# Editing an antibody Fv against a DUF7716 protein

The starting design is an antibody Fv set against a DUF7716 domain-containing protein from Bacillota, possibly a single domain of it. All complexes here are modelled, and the binding outcomes are predicted from them rather than measured.

Target sequence: MEKLIDLREVLVNVEKFSWEDSLFLPPTETWSLDTNCAILNTDDLDDEEEPRFAIDNNLKDALTIQDVQGVVMNIREQHPECTDDDLLKALLHYYQHDAFIVL

Starting design: VH: QVQLKESGPGLVAPSQSLSITCTVSGFSLTGYEVHWVRQPPGKGLEWLGVIFEAGNTGYNSALMSRVSISKDNSKSQVFLKMKSLQTDDTAMYYCARDNYDRRTRRSAIDYWGQGTSVTVSS VL: QAVVTQESALTTSPGETVTLTCRSSTGAIRKSRNLNWVQEKPDHLFTGLIGGTTYRVPGVPARFSGSLIGDKAALTITGAQTEDEAIYFCALYVSGEIVFGGGTKLTVL

Folding the sequences together gives this model.
Amino acid sequence: MEKLIDLREVLVNVEKFSWEDSLFLPPTETWSLDTNCAILNTDDLDDEEEPRFAIDNNLKDALTIQDVQGVVMNIREQHPECTDDDLLKALLHYYQHDAFIVL
Amino acid sequence: QVQLKESGPGLVAPSQSLSITCTVSGFSLTGYEVHWVRQPPGKGLEWLGVIFEAGNTGYNSALMSRVSISKDNSKSQVFLKMKSLQTDDTAMYYCARDNYDRRTRRSAIDYWGQGTSVTVSS
Amino acid sequence: QAVVTQESALTTSPGETVTLTCRSSTGAIRKSRNLNWVQEKPDHLFTGLIGGTTYRVPGVPARFSGSLIGDKAALTITGAQTEDEAIYFCALYVSGEIVFGGGTKLTVL
């Protein structure tokens, strides 16, 4: 079920997605909660191959869902009442620094 | 020196629950993933699940209703819990470290514990 | 449902090159980064050999190498030694889960 969804939906509902899939995001824009993205499985692809759906929608593989789940779990443990914007900040920090945010 | 060591009950009655502890040394659980794998007598390996650096998990779909993996980073311990055991759950149970490379997304299961024997019998 | 198939047994001699293979019932093995080879020696001594097709775990002898050949994965031992007598398992991510092959018993005579 390949479709575009909002990054907010991914972050808020990350536990509903398969840990083995990857989060695909637009490579050329600043990401926001309203950014359209896709969750795609790459198991049947070569290491360098990109999914057709990602090519057609100008998306690039950004993070595994296991990593996104880890980011969300980490920030919620530090700040149990974190907002959607806090989730986004934690994701952006992890993407940029290869490390969880420290509050 | 990387080491993993499983400790479990040895003998479990049918329908009861299993708890196994994997104690690790020589590395931090905040930097590595840990898998649980079992081997029934005279048979091959069966993957049970994994716990990731942040504490999120993935499970064998055939067993996920019965299997739970957790950890305590400060104690360097990973826990396997399994409920509703039957005789075909008799196996050696192992924990194994995955030196996962986030950049390349390469899995490398490198160090294994010596295993702990679990027999399910009345 | 996926079945990962390996030769049940192979025999080689010291100094020979032997290749063990690993096949998925779901099709060609294409995603190399989740491919692992593991060695079991007597008394349940498990050691990781290869991850990500070609990544040799530190401390593993250079005679062990991993590759993809056609639609299969392969572990090659170049110049087998008597201590290489063991059971070898491949492990693959298939449909989001790790599936082990049945293991190949390698005899070195």

Numbering is sequential along each chain. The heavy-chain CDRs cover the target's Trp19, the strand around Asp61 and the helix carrying Gln66. Light-chain CDR-L1 faces an acidic target loop, Thr42 to Glu49. Each round edits the baseline, the best design so far.

## Round 1: heavy-chain p.Glu33Asp

Glu33 in CDR-H1 hydrogen-bonds to target Gln66. Once p.Glu33Asp is adopted, the binder is predicted to bind more tightly, and this becomes the baseline.

The shorter Asp33 has no steady contact, and heavy-chain Arg102 leaves target Tyr94 and pairs with Asp67. These contacts do not clearly explain the gain.

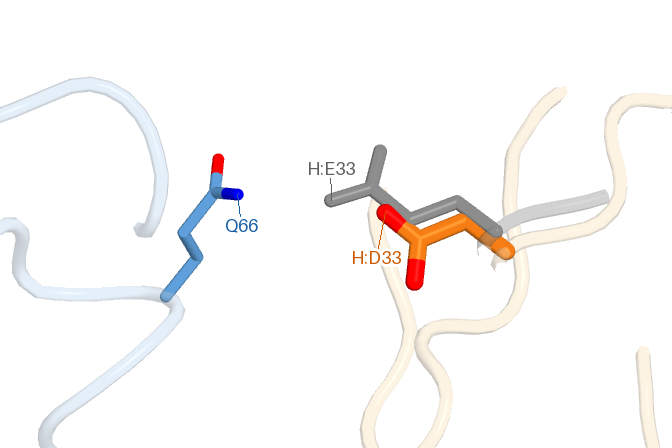
Heavy-chain p.Glu33Asp beside Gln66, with the old side chain gray, the new one orange and target residues blue. The close-ups each come from a single predicted structure, whose polar contacts are dashed; the discussion ignores those that don't recur across predictions.

## Round 2: heavy-chain p.Arg102Asn / light-chain p.Ser95Arg

Arg102 in CDR-H3 forms a salt bridge with target Asp67, and the backbone of Ser95 in CDR-L3 hydrogen-bonds to target Asp43. With both edits installed, the binder is expected to be inferior, so the baseline stays.

Asn102 hydrogen-bonds to target Tyr94, while Arg95 keeps the backbone bond and pairs with target Asp44. The new salt bridge may not repay the lost one, but neither edit is isolated.

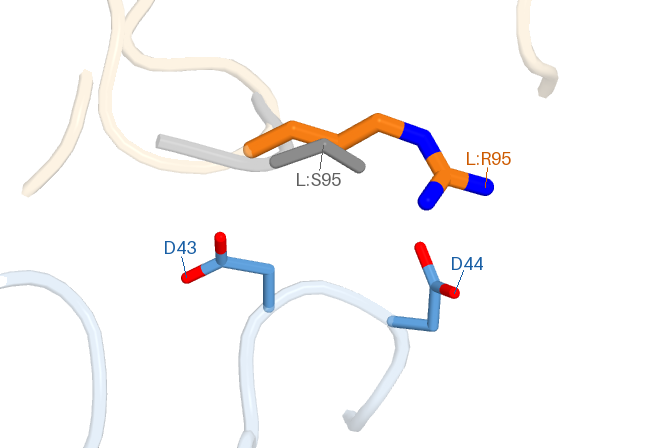
Light-chain p.Ser95Arg with target Asp43 and Asp44.

## Round 3: heavy-chain p.Arg102Trp/p.Arg105Ser

Arg102 pairs with target Asp67. Arg105, also in CDR-H3, pairs with target Asp61, hydrogen-bonds to Ser22 and rests against Thr64. Adding these edits should make predicted binding much weaker, and both are dropped.

The variant cannot be placed reliably on the target. Removing two positive charges from an acidic interface is a plausible cause.

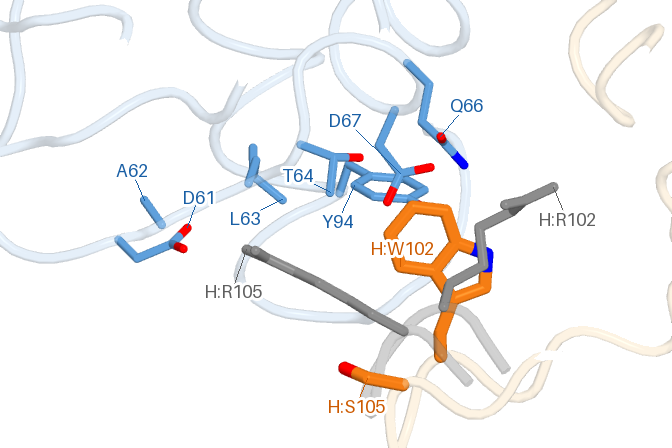
Heavy-chain p.Arg102Trp/p.Arg105Ser laid onto the earlier pose, near target Asp61, Thr64, Asp67 and Tyr94.

## Round 4: heavy-chain p.Asn56Ser

Asn56 in CDR-H2 hydrogen-bonds to the backbone of target Gln66 and lies against Gln69 and Met73. The p.Asn56Ser variant is predicted to bind far more loosely and is set aside.

No dependable binding mode emerges. Serine is probably too short to replace the amide's bond to the helix.

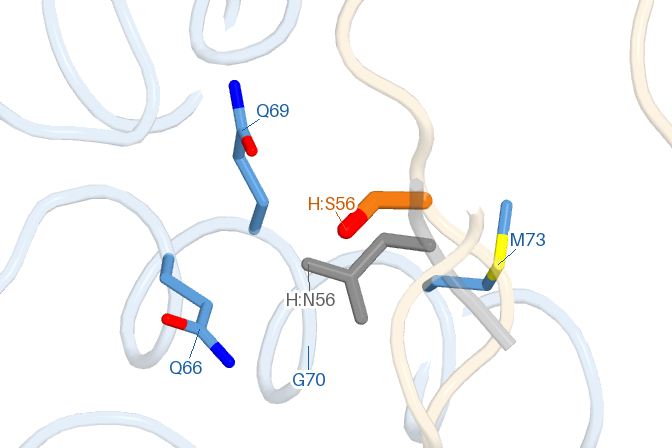
Heavy-chain p.Asn56Ser with target Gln66, Gln69, Gly70 and Met73.

## Round 5: heavy-chain p.Gly55Asn

Gly55 in CDR-H2 only grazes target Met73. With p.Gly55Asn installed, the modelled binder is far inferior, and glycine stays.

Asn55 also grazes Met73, but contacts shift elsewhere: heavy-chain Trp47 loses target Trp19, while light-chain Arg33 gains a salt bridge to target Asp43. The loop may need glycine's backbone freedom.

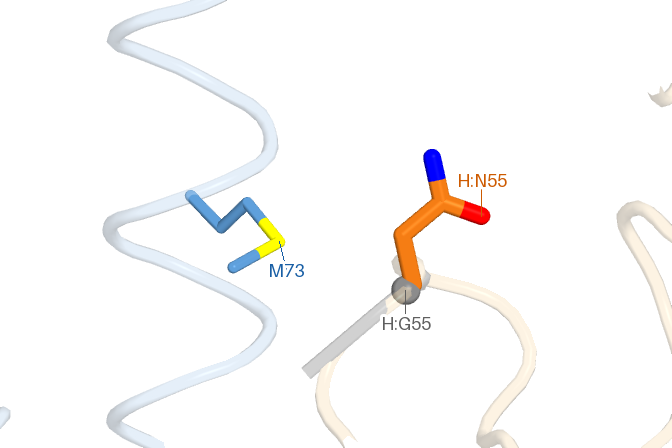
Heavy-chain p.Gly55Asn beside target Met73.

## Round 6: heavy-chain p.Tyr100His

Tyr100 in CDR-H3 lightly touches target Thr64 and Gln66. Adding p.Tyr100His is expected to weaken binding, so the baseline holds.

His100 brushes only Gln66, and heavy-chain Arg102 trades its salt bridge with target Asp67 for contact with Tyr94. The smaller, polar ring may support the loop less well.

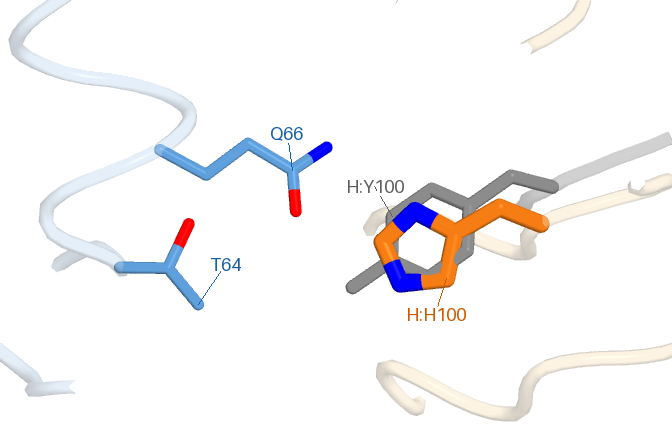
Heavy-chain p.Tyr100His with target Thr64 and Gln66.

## Round 7: heavy-chain p.Thr57Arg

Thr57 in CDR-H2 has no lasting target contact. Once p.Thr57Arg is adopted, the binder is predicted to bind more loosely, and the edit is dropped.

Arg57 finds no partner either, so contacts leave the loss unexplained.

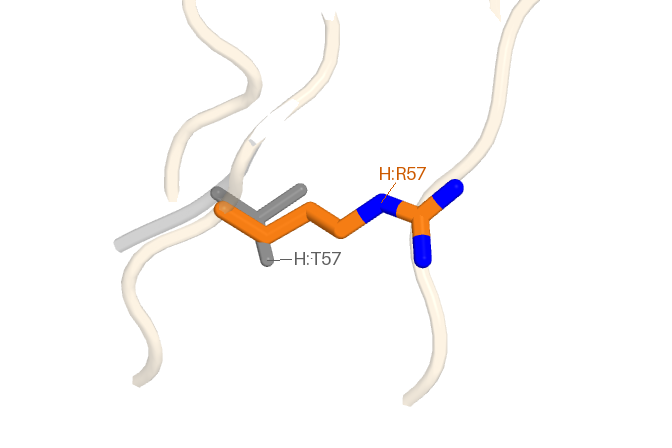
Heavy-chain p.Thr57Arg, with no target residue close enough to draw.

## Round 8: light-chain p.Ser32Arg

Ser32 in CDR-L1 hydrogen-bonds to target Asp47 through both backbone and side chain. With p.Ser32Arg installed, the binder is predicted to be superior and becomes the baseline.

Arg32 lies along the target loop, bonding backbone to backbone with Leu45 and hydrogen-bonding to the backbones of Asp46, Asp47 and Glu49. A long, positive side chain with several hydrogen-bond donors likely suits this acidic loop. Heavy-chain Arg102 also shifts from target Asp67 to Tyr94 and Asp98.

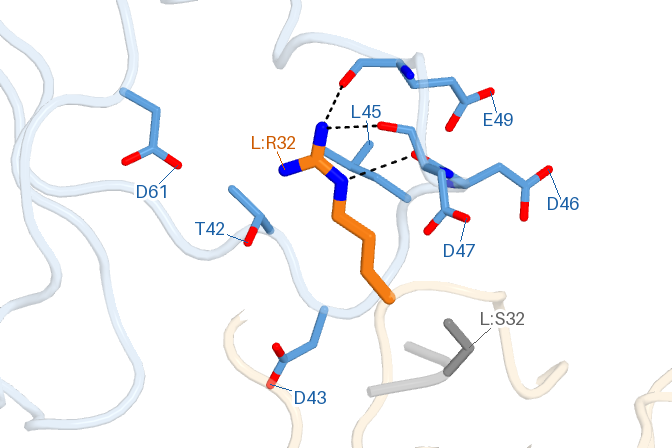
Light-chain p.Ser32Arg with target Thr42, Leu45, Asp46, Asp47 and Glu49, the old binder laid onto the new pose.

## Round 9: heavy-chain p.Arg105Gly

Arg105 engages target Ser22, Asp61 and Thr64. Adding p.Arg105Gly should make computed binding much weaker, so arginine stays.

Gly105 holds none of these contacts, and CDR-L1 loses hydrogen bonds to target Asp46 and Asp47. This single edit suggests that Arg105 anchors the interface, and its loss alone could account for round 3.

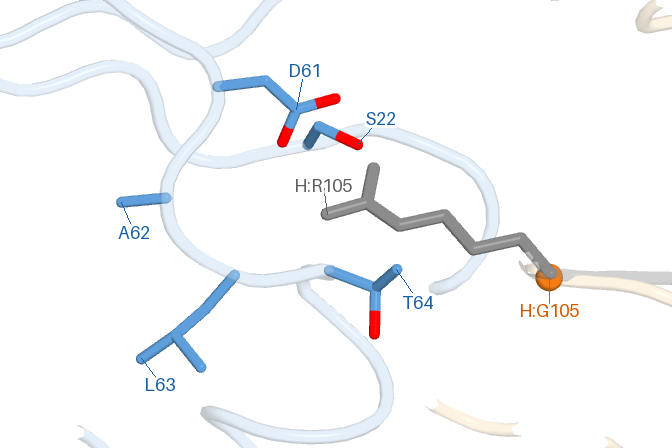
Heavy-chain p.Arg105Gly with target Ser22, Asp61 and Thr64.

## Round 10: heavy-chain p.Phe52Ser

Phe52 in CDR-H2 sits against target Trp19 and Gln66. The p.Phe52Ser variant is expected to bind far more loosely and is discarded.

Its position on the target is uncertain. A small, polar serine presumably cannot replace the phenyl ring's close, nonpolar fit.

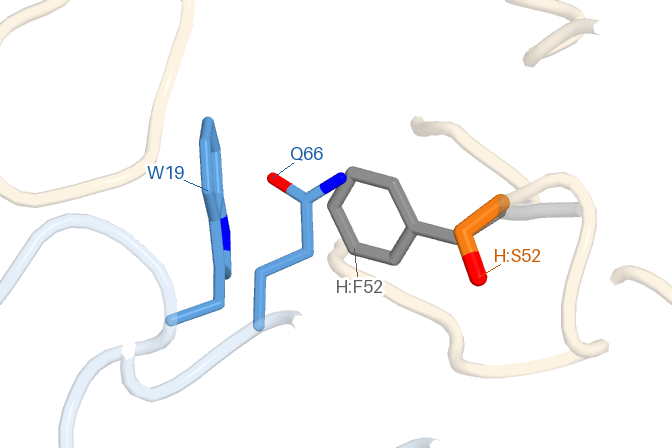
Heavy-chain p.Phe52Ser laid onto the earlier pose, with target Trp19 and Gln66.

## Round 11: heavy-chain p.Gly58Trp

Gly58 in CDR-H2 just reaches target Trp19. With p.Gly58Trp installed, the modelled binder is inferior, and the baseline is unchanged.

Trp58 presses against target Phe17, Ser18 and Trp19. The added contact does not pay off, perhaps because the bulky ring strains the fit.

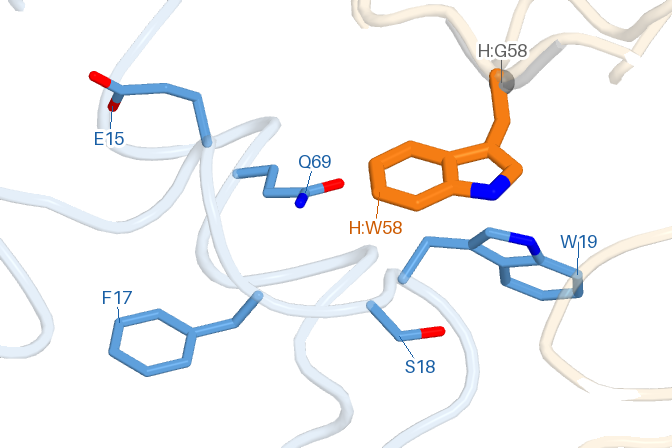
Heavy-chain p.Gly58Trp with target Phe17, Ser18 and Trp19.

## Round 12: heavy-chain p.Ser107Arg / light-chain p.Lys31Ser

Ser107 in CDR-H3 has no steady contact. Lys31 in CDR-L1 lies against target Asp46 and Asp47, its backbone bonded to Asp46. Adding both edits should make predicted binding tighter, and the pair enters the baseline.

Arg107 reaches target Gln66 with a hydrogen bond. Ser31 keeps the backbone bond and adds hydrogen bonds to target Asp47. Either edit could supply the gain.

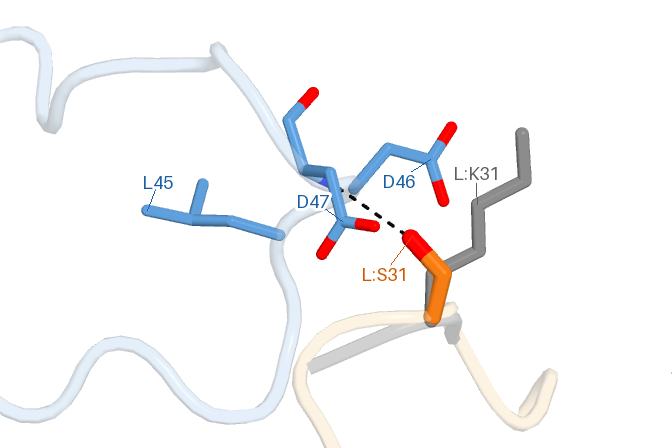
Light-chain p.Lys31Ser with target Leu45, Asp46 and Asp47.

## Round 13: light-chain p.Ser31Met

Ser31 hydrogen-bonds to target Asp46 and Asp47. Once p.Ser31Met is adopted, the binder is predicted to bind about as before, so the baseline keeps serine.

Met31 simply rests on Asp47, while light-chain Arg33 gains a backbone bond to target Asp43. Serine's hydrogen bonds appear replaceable.

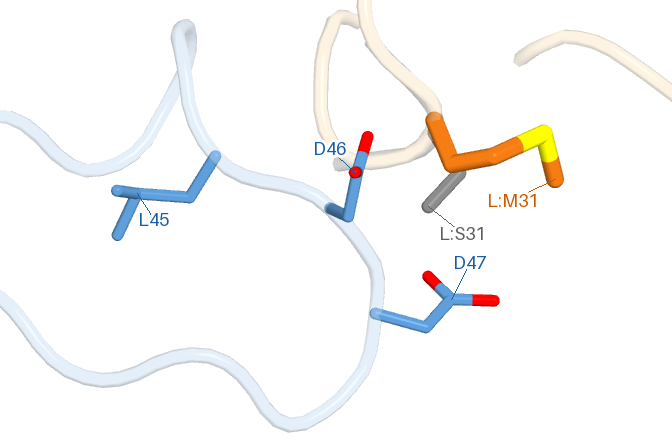
Light-chain p.Ser31Met with target Leu45, Asp46 and Asp47.

## Round 14: heavy-chain p.Tyr100Met / light-chain p.Arg30Lys

Tyr100 lies against target Gln66. Arg30 in CDR-L1 hydrogen-bonds to the backbone of target Asp44 and pairs with Asp46 and Glu49. With both edits installed, the binder is expected to be roughly equivalent, and neither is carried forward.

Met100 skims Gln66, and Lys30 touches Asp44 and Leu45 without salt bridges. Retaining the positive charge may suffice, though the edits could also offset each other.

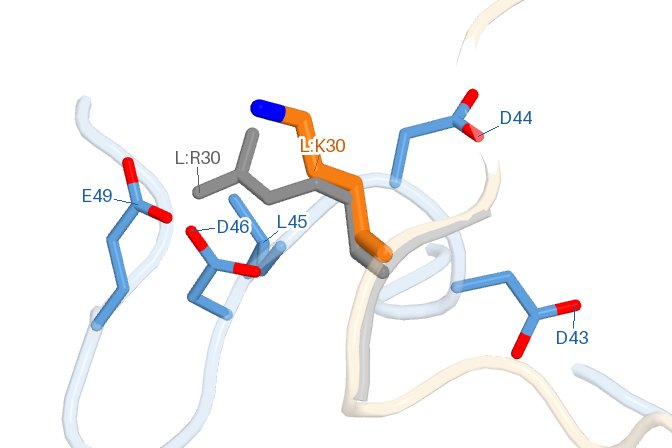
Light-chain p.Arg30Lys with target Asp44, Leu45, Asp46 and Glu49.

## Round 15: light-chain p.Val94Arg

Val94 in CDR-L3 makes slight contact with target Glu20. Adding p.Val94Arg should leave predicted binding about the same, and the baseline stands.

Arg94 remains marginal to Glu20 and forms no salt bridge, which may be why its charge adds little.

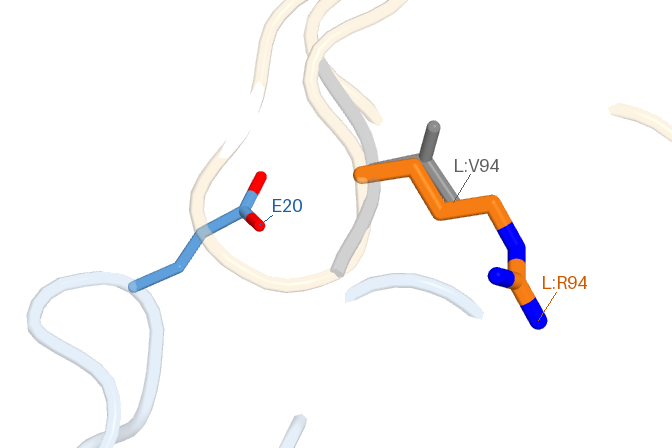
Light-chain p.Val94Arg beside target Glu20.

## Round 16: heavy-chain p.Phe52Tyr

Phe52 still sits against target Trp19 and Gln66. The p.Phe52Tyr variant is predicted to bind far more loosely, so phenylalanine stays.

Tyr52 touches the same residues, so contacts alone do not explain the drop. Its hydroxyl may be crowded or buried without a partner, consistent with a snug, nonpolar site.

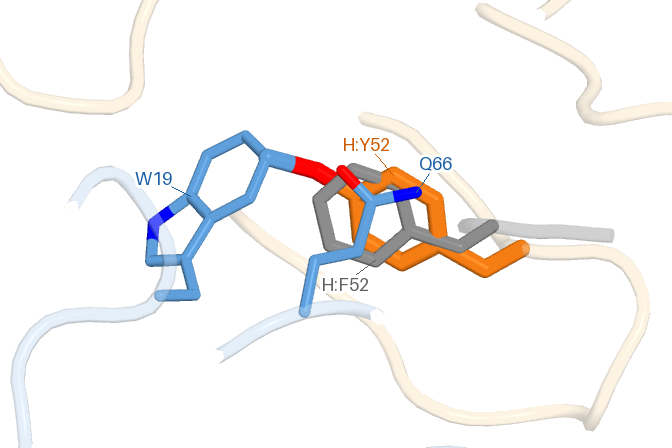
Heavy-chain p.Phe52Tyr with target Trp19 and Gln66.

## Round 17: light-chain p.Arg32Glu

Arg32 lies against target Thr42, Leu45 and Asp46, with hydrogen bonds to the loop's backbone. With p.Arg32Glu installed, the modelled binder is far inferior, and the edit is dropped.

Glu32 loses that network and sits near the like-charged target Asp47, while light-chain Arg30 loses its salt bridge to target Glu49. Repulsion probably compounds the loss of hydrogen-bond donors.

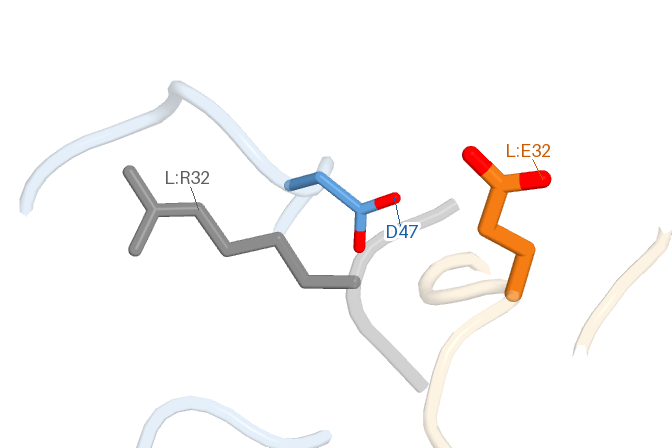
Light-chain p.Arg32Glu beside target Asp47, the old binder laid onto the new pose.

## The resulting design

The best design is the round 12 baseline, carrying heavy-chain p.Glu33Asp/p.Ser107Arg and light-chain p.Lys31Ser/p.Ser32Arg. It is predicted to bind far better than the start, with a confidently modelled interface.

Final design: VH: QVQLKESGPGLVAPSQSLSITCTVSGFSLTGYDVHWVRQPPGKGLEWLGVIFEAGNTGYNSALMSRVSISKDNSKSQVFLKMKSLQTDDTAMYYCARDNYDRRTRRRAIDYWGQGTSVTVSS VL: QAVVTQESALTTSPGETVTLTCRSSTGAIRSRRNLNWVQEKPDHLFTGLIGGTTYRVPGVPARFSGSLIGDKAALTITGAQTEDEAIYFCALYVSGEIVFGGGTKLTVL

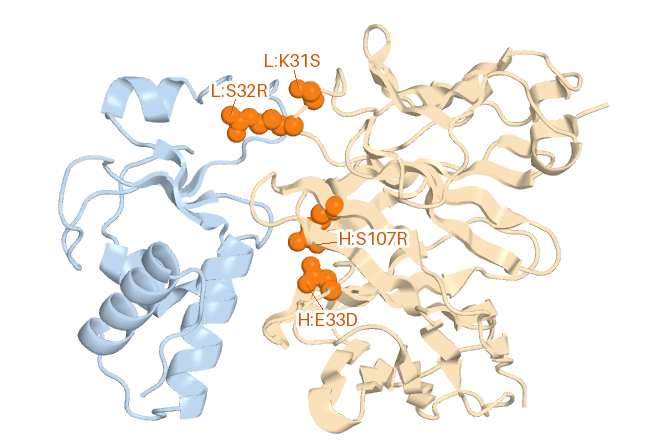
The whole final complex, target pale blue and binder pale orange, with side chains that differ from the start as orange spheres.

## What this target wants

The predictions favor positive side chains that reach specific partners. Heavy-chain Arg105 at target Asp61 and light-chain Arg32 along the acidic loop have the clearest support. Heavy-chain Arg102, near target Asp67 and Asp98, and Arg107, at Gln66, fit the pattern but are tested only alongside other edits.

In heavy-chain CDR-H2, the predictions favor the nonpolar ring of Phe52 against target Trp19, the amide of Asn56 against the Gln66 helix, and glycine at 55 and 58. At heavy-chain 33 they prefer aspartate to glutamate. Light-chain 31 accepts serine or methionine, and light-chain 30 may accept lysine.

They argue against negative charge at light-chain 32, serine or tyrosine at heavy-chain 52, and histidine at heavy-chain 100. Arginine without a partner, as at heavy-chain 57 or light-chain 94, brings no predicted gain.